Designing a minibinder against a coral VWFA domain

The target was a VWFA domain-containing protein from Scleractinia, the stony corals, and the sequence used may represent a single domain of it.

Target sequence: MVILLDSSASVPEDVFETTKKFASDLVKRFDTSKDRAHVAVLSYSQYVHTERRFDDDPSQESILKAIDGVNYEGSFSRLDSALDILHNKIFKKKHGARSSRNDVKKVVVVVTDGFSSLGIEFTKKLAGTLKRTGVNVFSVGTSGRVYKAELDELVSKPSEAHQLTRDLTKGAFTKDEVKRFAKEICGKKE

The starting design was a helical minibinder of 93 residues: SLLFDKLKKLVENPDVDVEEAKKVIEEIKKQGDNFFEVMSILGSPAYLYALAGNKEPAKKVIEVMRFAKKLYGGKYGPRYATPLIEFIEEFLN

Predicted complex (target, then binder):
């Protein structure tokens, strides 16, 4: 699972800290201690930062420490570059991605307000490439108003099943919301 | 919205009507703080024109982006609009 955090100026810094808490709470819903869910963490604004790779220390403590250490950039939004790096580097075997032949679920969770600075055409192209290689793309909206047209191009279909949205200026996601979203990622029904 | 769709069509036409695009952005702003939506609509065609070597349409959309930066004021300029515009302009050289 890749967690991709939008640290652009459209996400206020205090909201960004709340998105890091969401990412931490989401990771706690998965067993990462053995040959379980591998977690990579990236952030993006003007630049893409690889905070950890799949083959880094698999302990939950290591993953949570990496998330806590993510810095806010506060510039324009290069979601296009982030998606390109996911396809060309992060999901490659030589960069720590699993080559397991048995049901390896490839997931990206993009925590964003739903728009990129270089726009919907690049998002459509680059997210499309990921999804064609078997990556399931989910989004977590950071405000009550998201750029829905771009989020619909970003996420896997059906779009409603791959999106969770909350105005984080009005409160964090509840434990039940995080738990339900984690089940959608796993494909479990509860 | 109809206004977002109108703006998109204006800047996706290589004969970019800069003055009409500016008017549409003014109307969008009257409806609320839509700065990031506006910049997302402008960024794609500006960058695509620049990559294709279509310098005149690219410069026209960049002019619209500078207008949006000025219209919305200083809280968006230094961290979002200026570095984005400068990034795209590097591809015009």
């Amino acid at each position: 699972m890749v967690i991709l955090l939008d640290s652009s100026a459209s996400v206020p810094e205090d909201v960004f800290e709340t998105t890091k808490k969401f990412a931490s709470d989401l990771v706690k819903r998965f067993d990462t201690s053995k040959d379980r869910a591998h977690v990579a963490v990236l952030s993006y604004s003007q630049y893409v930062h690889t905070e950890r790779r799949f083959d880094d220390d698999p302990s939950q403590e290591s993953i949570l420490k990496a998330i806590d250490g993510v810095n806010y950039e506060g510039s324009f939004s290069r979601l296009d570059s982030a998606l390109d790096i996911l396809h060309n580097k992060i999901f490659k075997k030589k960069h720590g991605a699993r080559s397991s032949r048995n049901d390896v679920k490839k997931v990206v969770v993009v925590v964003t307000d739903g728009f990129s600075s270089l726009g919907i055409e690049f998002t459509k192209k680059l997210a499309g490439t990921l999804k064609r290689t078997g990556v399931n793309v989910f989004s977590v909206g950071t405000s009550g108003r998201v750029y829905k047209a771009e989020l619909d191009e970003l996420v896997s279909k059906p779009s409603e099943a791959h999106q969770l949205t909350r105005d984080l200026t009005k409160g964090a996601f509840t434990k039940d919301e995080v738990k339900r979203f984690a089940k959608e990622i796993c494909g479990k029904k509860e | 919205s109809l206004l977002f769709d109108k703006l998109k069509k204006l800047v996706e036409n290589p004969d970019v009507d800069v003055e009409e695009a500016k008017k549409v952005i003014e109307e969008i702003k009257k409806q609320g703080d839509n700065f990031f939506e506006v910049m997302s609509i402008l960024g794609s065609p500006a960058y695509l024109y620049a990559l294709a070597g279509n310098k005149e349409p690219a410069k026209k959309v960049i002019e619209v982006m500078r207008f949006a930066k000025k219209l919305y004021g200083g809280k968006y300029g230094p961290r979002y609009a200026t570095p984005l515009i400068e990034f795209i302009e590097e591809f015009l050289n």

The site on the target consisted mostly of loops. It offered nonpolar surface at Ala9, Phe76, Phe115, Leu118, Tyr147 and the helical Phe122, interspersed with polar residues such as Ser116, Ser117 and Arg145. All structures and effects on binding described here were computed, not measured. Each step made one or more replacements in the binder, starting from the running best.

Step 1 put alanine in place of Ser44 and arginine in place of Leu84, and was predicted to diminish binding greatly. Ser44 had hydrogen-bonded to the backbone of target Leu118, while Leu84 had rested against target Phe76 and Ser117. The variant could not be placed reliably on the target. Either a lost hydrogen bond or a charge at a nonpolar contact might have been responsible, and the starting design was retained.

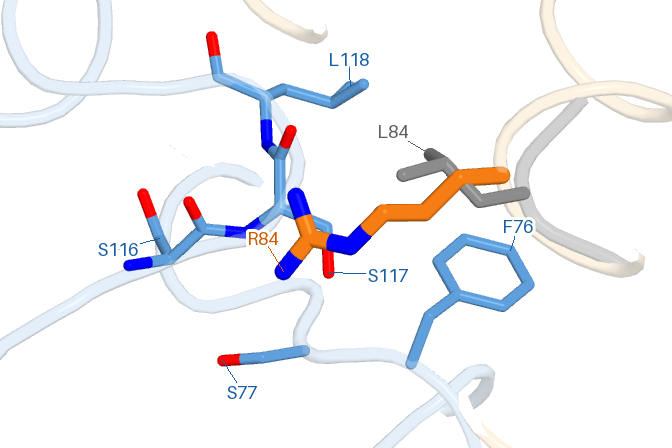
Arginine (orange) in place of Leu84 (gray), overlaid on the earlier pose, with target residues including Phe76 and Ser117 in blue. Only one of the repeated predictions is pictured each time, with dashes for its possible hydrogen bonds; the description keeps to bonds found in a majority of the models.

In step 2, glutamine went in place of both Phe91 and Asn93, and predicted affinity increased. Neither position, at the binder's C-terminal end, made a steady contact with the target before or after, so the contacts did not explain the gain. This variant became the running best.

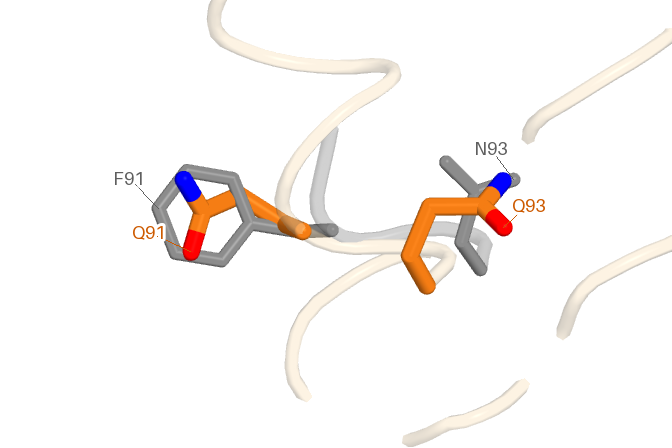
Glutamines in place of Phe91 and Asn93, with no target residue near enough to be drawn.

Step 3, with leucine in place of Ser40 and methionine in place of Tyr80, was computed to be strongly unfavorable. Ser40 had hydrogen-bonded to the backbone of target Ser116, and Tyr80 to target Ser117. Leucine instead lay against target Phe115 and Tyr147, and methionine against target Ala9 and Phe76. The new nonpolar contacts apparently could not make up for the missing hydroxyl groups, though the share of each replacement was unknown.

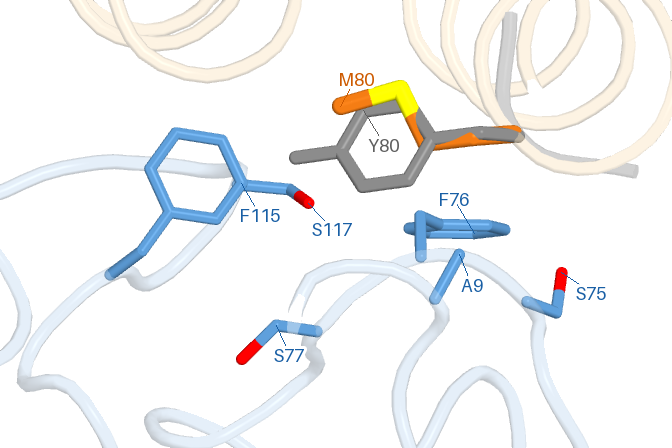
Methionine in place of Tyr80, near target Ala9, Phe76 and Ser117.

Leucine in place of Phe36 and methionine in place of Phe87, in step 4, left predicted affinity about the same. Position 36 kept target Ser10 and traded Ala9 for Phe115. Position 87 kept target Phe76 but lost Arg78 and Leu118. Meanwhile, binder Tyr76 and Tyr80 gained packing against target Ser10 and Ser117, respectively. These still hydrophobic side chains seemed tolerable, but they were not adopted.

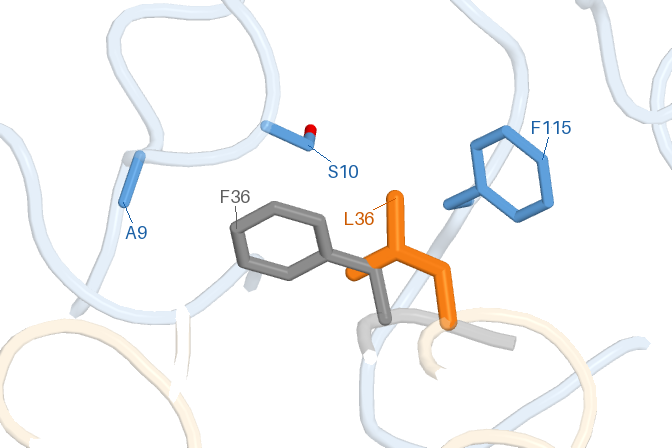
Leucine in place of Phe36, beside target Ala9, Ser10 and Phe115.

Step 5 introduced glutamine in place of both Asp33 and Leu48, tryptophan in place of Tyr80 and isoleucine in place of Leu84. Predicted affinity decreased. The tryptophan spread over a broad patch that included target Ala9, Phe76 and Phe115, but lacked the tyrosine's hydrogen bond to target Ser117. The other replaced positions kept their partners. Elsewhere, some packing was gained, while binder Arg79 lost its backbone hydrogen bond to target Ser75. Wider contact was evidently not enough, although no single replacement could be blamed.

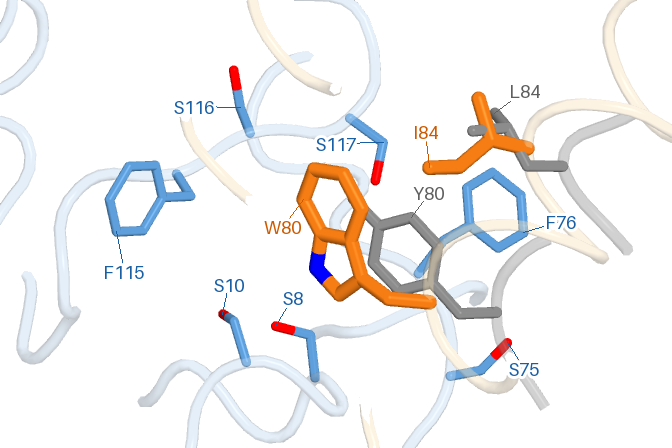
Tryptophan in place of Tyr80 and isoleucine in place of Leu84, near target Phe76, Phe115 and Ser117.

Step 6 made one replacement, alanine in place of Ser44, which was computed to be roughly neutral and was not kept. The hydrogen bond to the backbone of target Leu118 disappeared, and alanine only grazed that loop. The bond therefore seemed dispensable, which pointed to arginine at position 84 as the likelier cause of the loss in step 1.

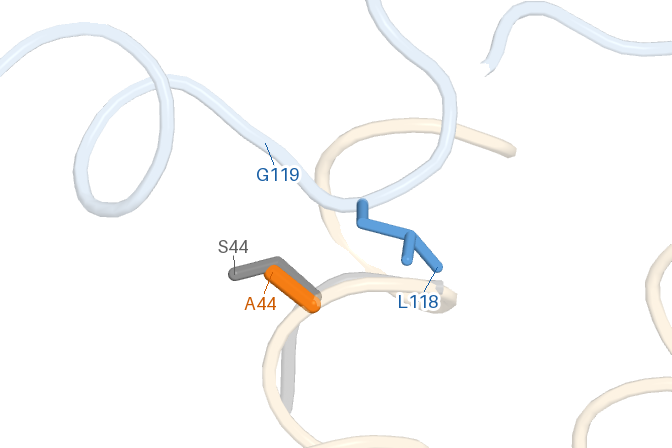
Alanine in place of Ser44, beside target Leu118 and Gly119.

With lysine in place of Arg79, step 7 brought little change in predicted binding. The side-chain hydrogen bond moved from the backbone of target Gly74 to that of Glu73, and the binder's backbone still bonded to target Ser75. One long, positively charged side chain apparently stood in for the other, and the running best kept its arginine.

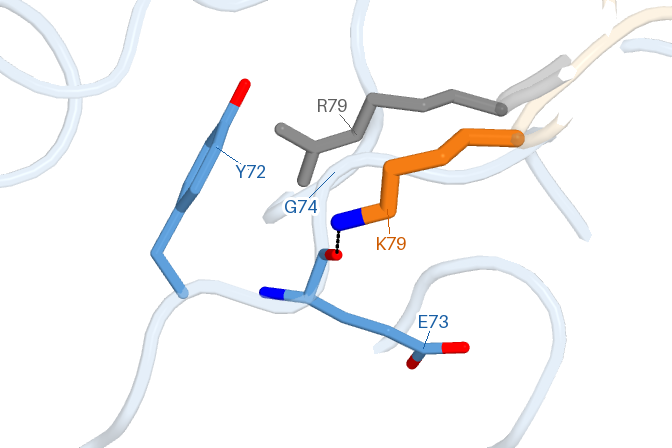
Lysine in place of Arg79, alongside target Tyr72, Glu73 and Gly74.

Step 8 combined threonine in place of Gly43 with tryptophan in place of Pro83, and predicted affinity decreased sharply. Gly43 had only brushed target Ser117 and Leu118, and Pro83 had sat against target Phe76. No dependable bound arrangement emerged for the variant. Both replacements added bulk where the binder's helices approached the target, so crowding at either position was a plausible cause.

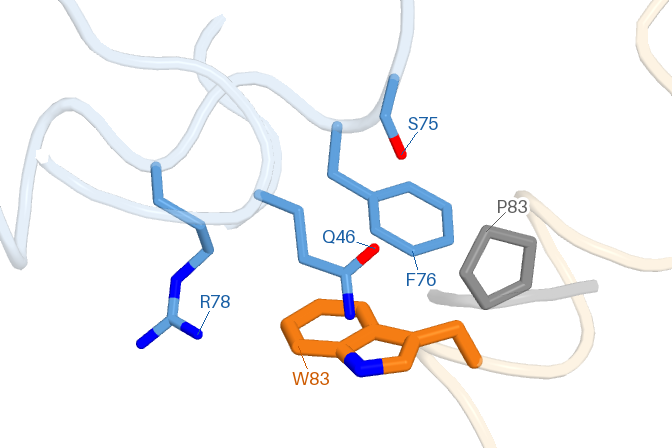
Tryptophan in place of Pro83, near target Gln46, Phe76 and Arg78.

Aspartate in place of Ser44, in step 9, was computed to be highly unfavorable. Serine had bonded to the backbone of target Leu118, whereas the aspartate variant had no well-defined position on the target. Because alanine had been tolerated, loss of the hydroxyl could hardly be the explanation. More probably, the larger, charged carboxylate fitted poorly against the loop and was costly to remove from water.

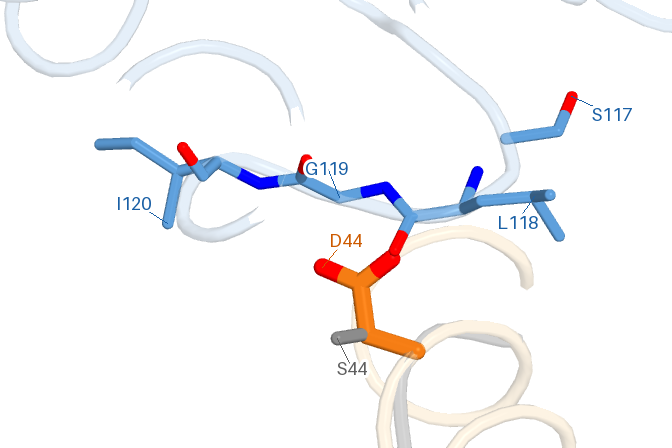
Aspartate in place of Ser44, overlaid on the earlier pose beside target Ser117, Leu118, Gly119 and Ile120.

Step 10 put valine in place of Phe36, glutamate in place of Tyr76, leucine in place of Arg79 and methionine in place of Tyr80. Together they were predicted to diminish binding severely. The original aromatic residues had covered target Ala9, Ser10 and Phe76, with Tyr80 also bonding to target Ser117, and Arg79 had bonded to target Gly74 and Ser75. The new complex could not be modelled with confidence. Removing so many rings may have dismantled this patch, but the individual effects were inseparable.

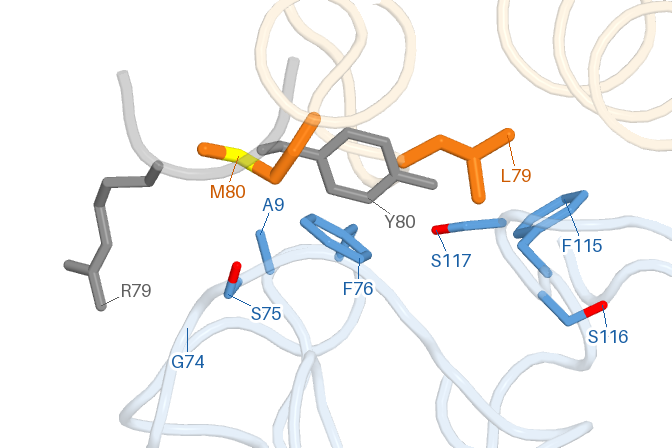
Methionine in place of Tyr80 and leucine in place of Arg79, near target Gly74, Phe76 and Ser117.

In step 11, glutamate in place of Asp33 left predicted affinity essentially unchanged and was not adopted. The hydrogen bond to target Arg145 persisted, although binder Phe87 lost contact with target Leu118. Since that bond came from the binder's backbone, a longer acidic side chain presumably had little to add.

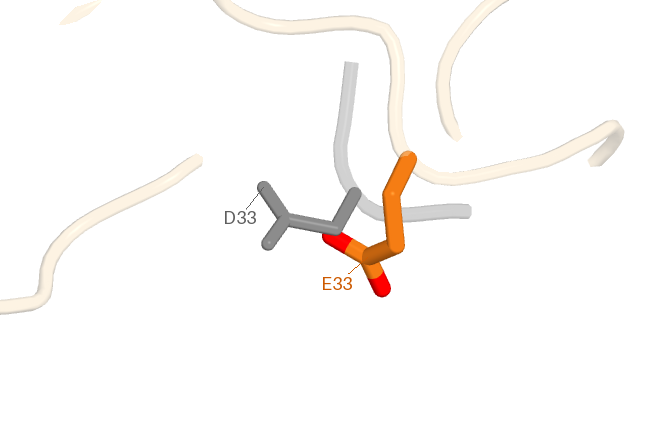
Glutamate in place of Asp33, with no target residue close enough to appear.

Step 12 put glycine in place of Asp33 and was predicted to boost binding. Position 33 ceased to make steady contact, but the backbone of binder Gly32 took over the bond to target Arg145, and binder Asn34 settled against target Phe115. Binder Arg79 lost its backbone bond to target Ser75. Glycine permits backbone angles that other residues disfavor, so it may have let the loop fit better. The replacement was carried into the running best.

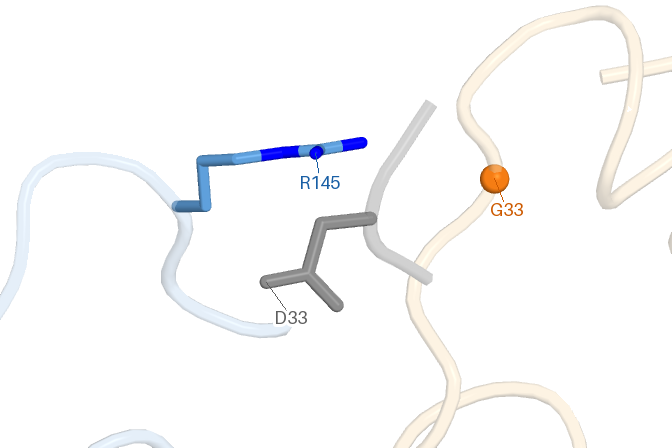
Glycine in place of Asp33 near target Arg145, with the old binder overlaid on the new pose.

Asparagine in place of Leu84, in step 13, caused a large decrease in predicted affinity. Leucine had packed against target Phe76 and Ser117, and without it no reliable complex was found. Asparagine is fairly close to leucine in size but polar, so this lone replacement suggested that the position needed a hydrophobic side chain, in agreement with step 1.

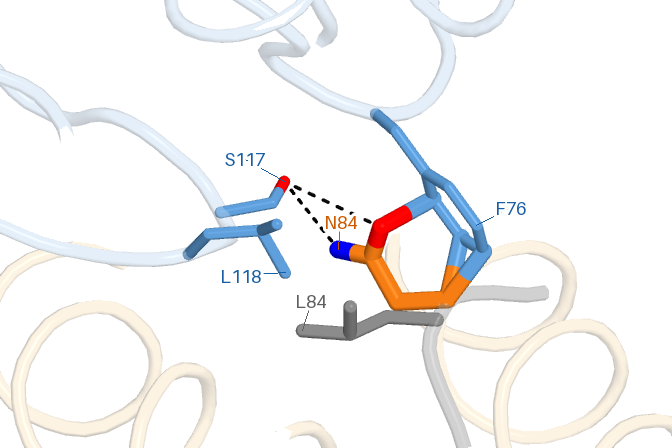
Asparagine in place of Leu84, beside target Phe76, Ser117 and Leu118.

Step 14 brought leucine in place of Asn34, threonine in place of Ser40, glutamine in place of Leu84 and arginine in place of Phe87. The set was computed to be very unfavorable. Asn34 had touched target Phe115, Ser40 had bonded to target Ser116, and Leu84 and Phe87 had shared target Phe76. The variant's placement was uncertain. A polar residue at position 84 might have sufficed to explain the loss, although the other replacements could have contributed.

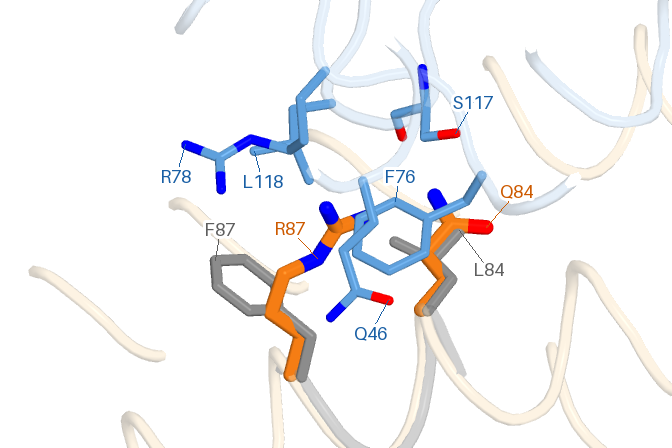
Arginine in place of Phe87 and glutamine in place of Leu84, overlaid on the earlier pose near target Phe76, Arg78 and Leu118.

Step 15 put methionine in place of Glu37, lysine in place of Arg66, leucine in place of Arg79 and glutamine in place of Glu90. Predicted affinity increased greatly, and the variant became the running best. Met37 lay against target Phe115 and Tyr147, as glutamate had, and a nonpolar chain plausibly suited those rings better than a carboxylate. Leu79 gave up the arginine's hydrogen bonds to the backbone of target Glu73 and Gly74 and only skimmed the surface, so those bonds appeared inessential. Positions 66 and 90 had no steady contact before or after. The gain could not be assigned to any one replacement.

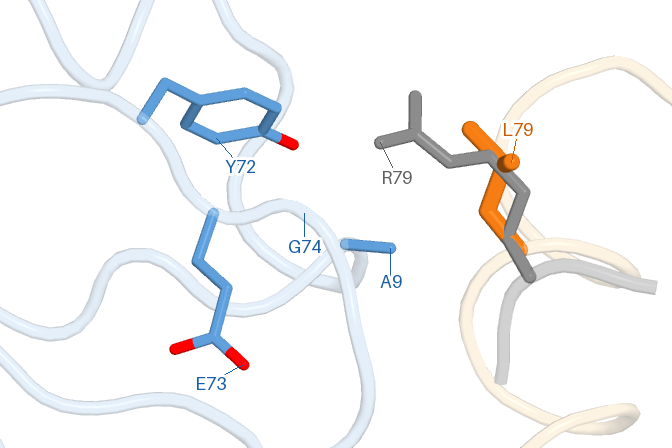
Leucine in place of Arg79, near target Ala9, Tyr72, Glu73 and Gly74.

In step 16, tryptophan in place of Tyr76 and asparagine in place of Leu79 were predicted to diminish binding. In the running best, Tyr76 touched target Ala9, Pro12 and Tyr72 and hydrogen-bonded to the backbone of target Glu13. Tryptophan kept only the Ala9 contact, while position 79 remained marginal. Loss of the tyrosine's interactions was a reasonable explanation, but an effect of the asparagine could not be excluded.

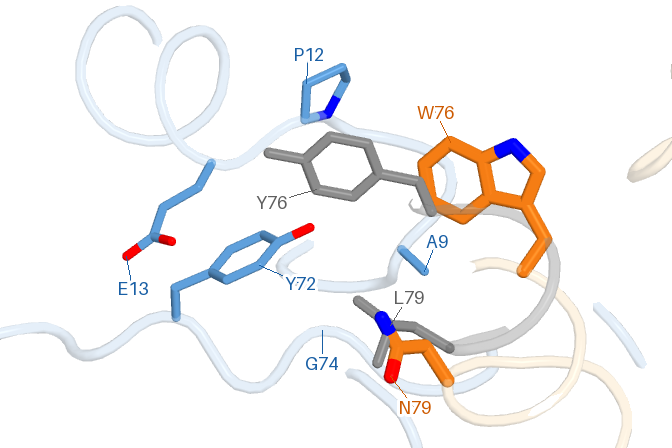
Asparagine in place of Leu79 and tryptophan in place of Tyr76, near target Ala9, Pro12, Glu13 and Tyr72.

Step 17 paired glutamine in place of Phe36 with phenylalanine in place of Met37, and was computed to be strongly unfavorable. Gln36 still met target Ser10 and Phe115 but lost Ala9, and Phe37 kept the methionine's partners, target Phe115 and Tyr147. So small a change in contacts did not fully explain the result. A polar amide may have suited position 36 poorly, or a rigid ring may have fitted less well than flexible methionine.

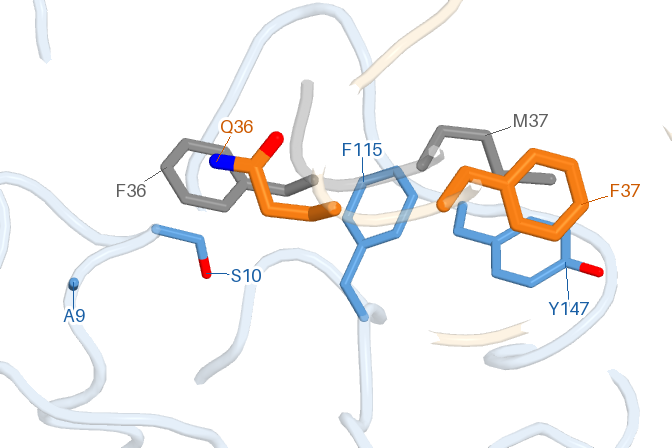
Glutamine in place of Phe36 and phenylalanine in place of Met37, beside target Ala9, Ser10, Phe115 and Tyr147.

The best design overall came from step 15. It carried Gln91 and Gln93 from step 2, Gly33 from step 12, and Met37, Lys66, Leu79 and Gln90. Its interface was modelled with confidence, and its predicted binding was far better than that of the starting design.

Final sequence: SLLFDKLKKLVENPDVDVEEAKKVIEEIKKQGGNFFMVMSILGSPAYLYALAGNKEPAKKVIEVMKFAKKLYGGKYGPLYATPLIEFIEQQLQ

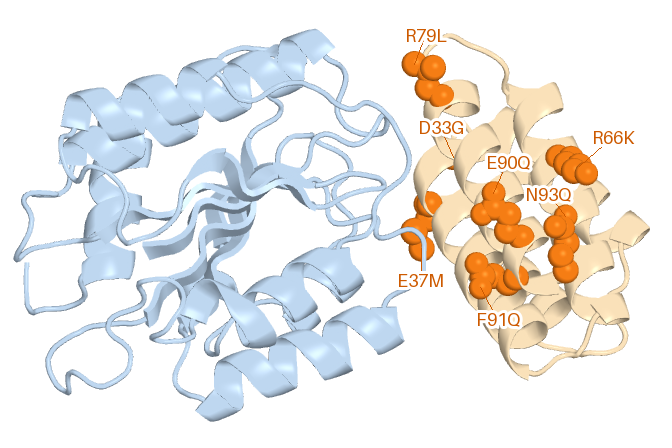
The final complex, with the target in pale blue, the binder in pale orange and side chains that differ from the start as orange spheres.

For this target, the predictions favored a hydrophobic binder face with a few well-placed hydroxyl groups. Binder Pro83, Leu84 and Phe87 gathered around target Phe76, and the case for a nonpolar side chain was clearest at position 84. Hydrophobic Phe36 and Met37 of the binder covered target Ala9, Phe115 and Tyr147, while binder Tyr47 and Leu48 met target Phe122. Binder Ser40, Tyr76 and Tyr80 supplied hydrogen bonds and seemed worth preserving, although they were changed only alongside other residues. The predictions also favored glycine at binder position 33 and a small, uncharged residue at 44. They argued against polar or charged residues at 84 and aspartate at 44 and, less specifically, against combinations that added bulk at 43 and 83 or removed the tyrosines at 76 or 80.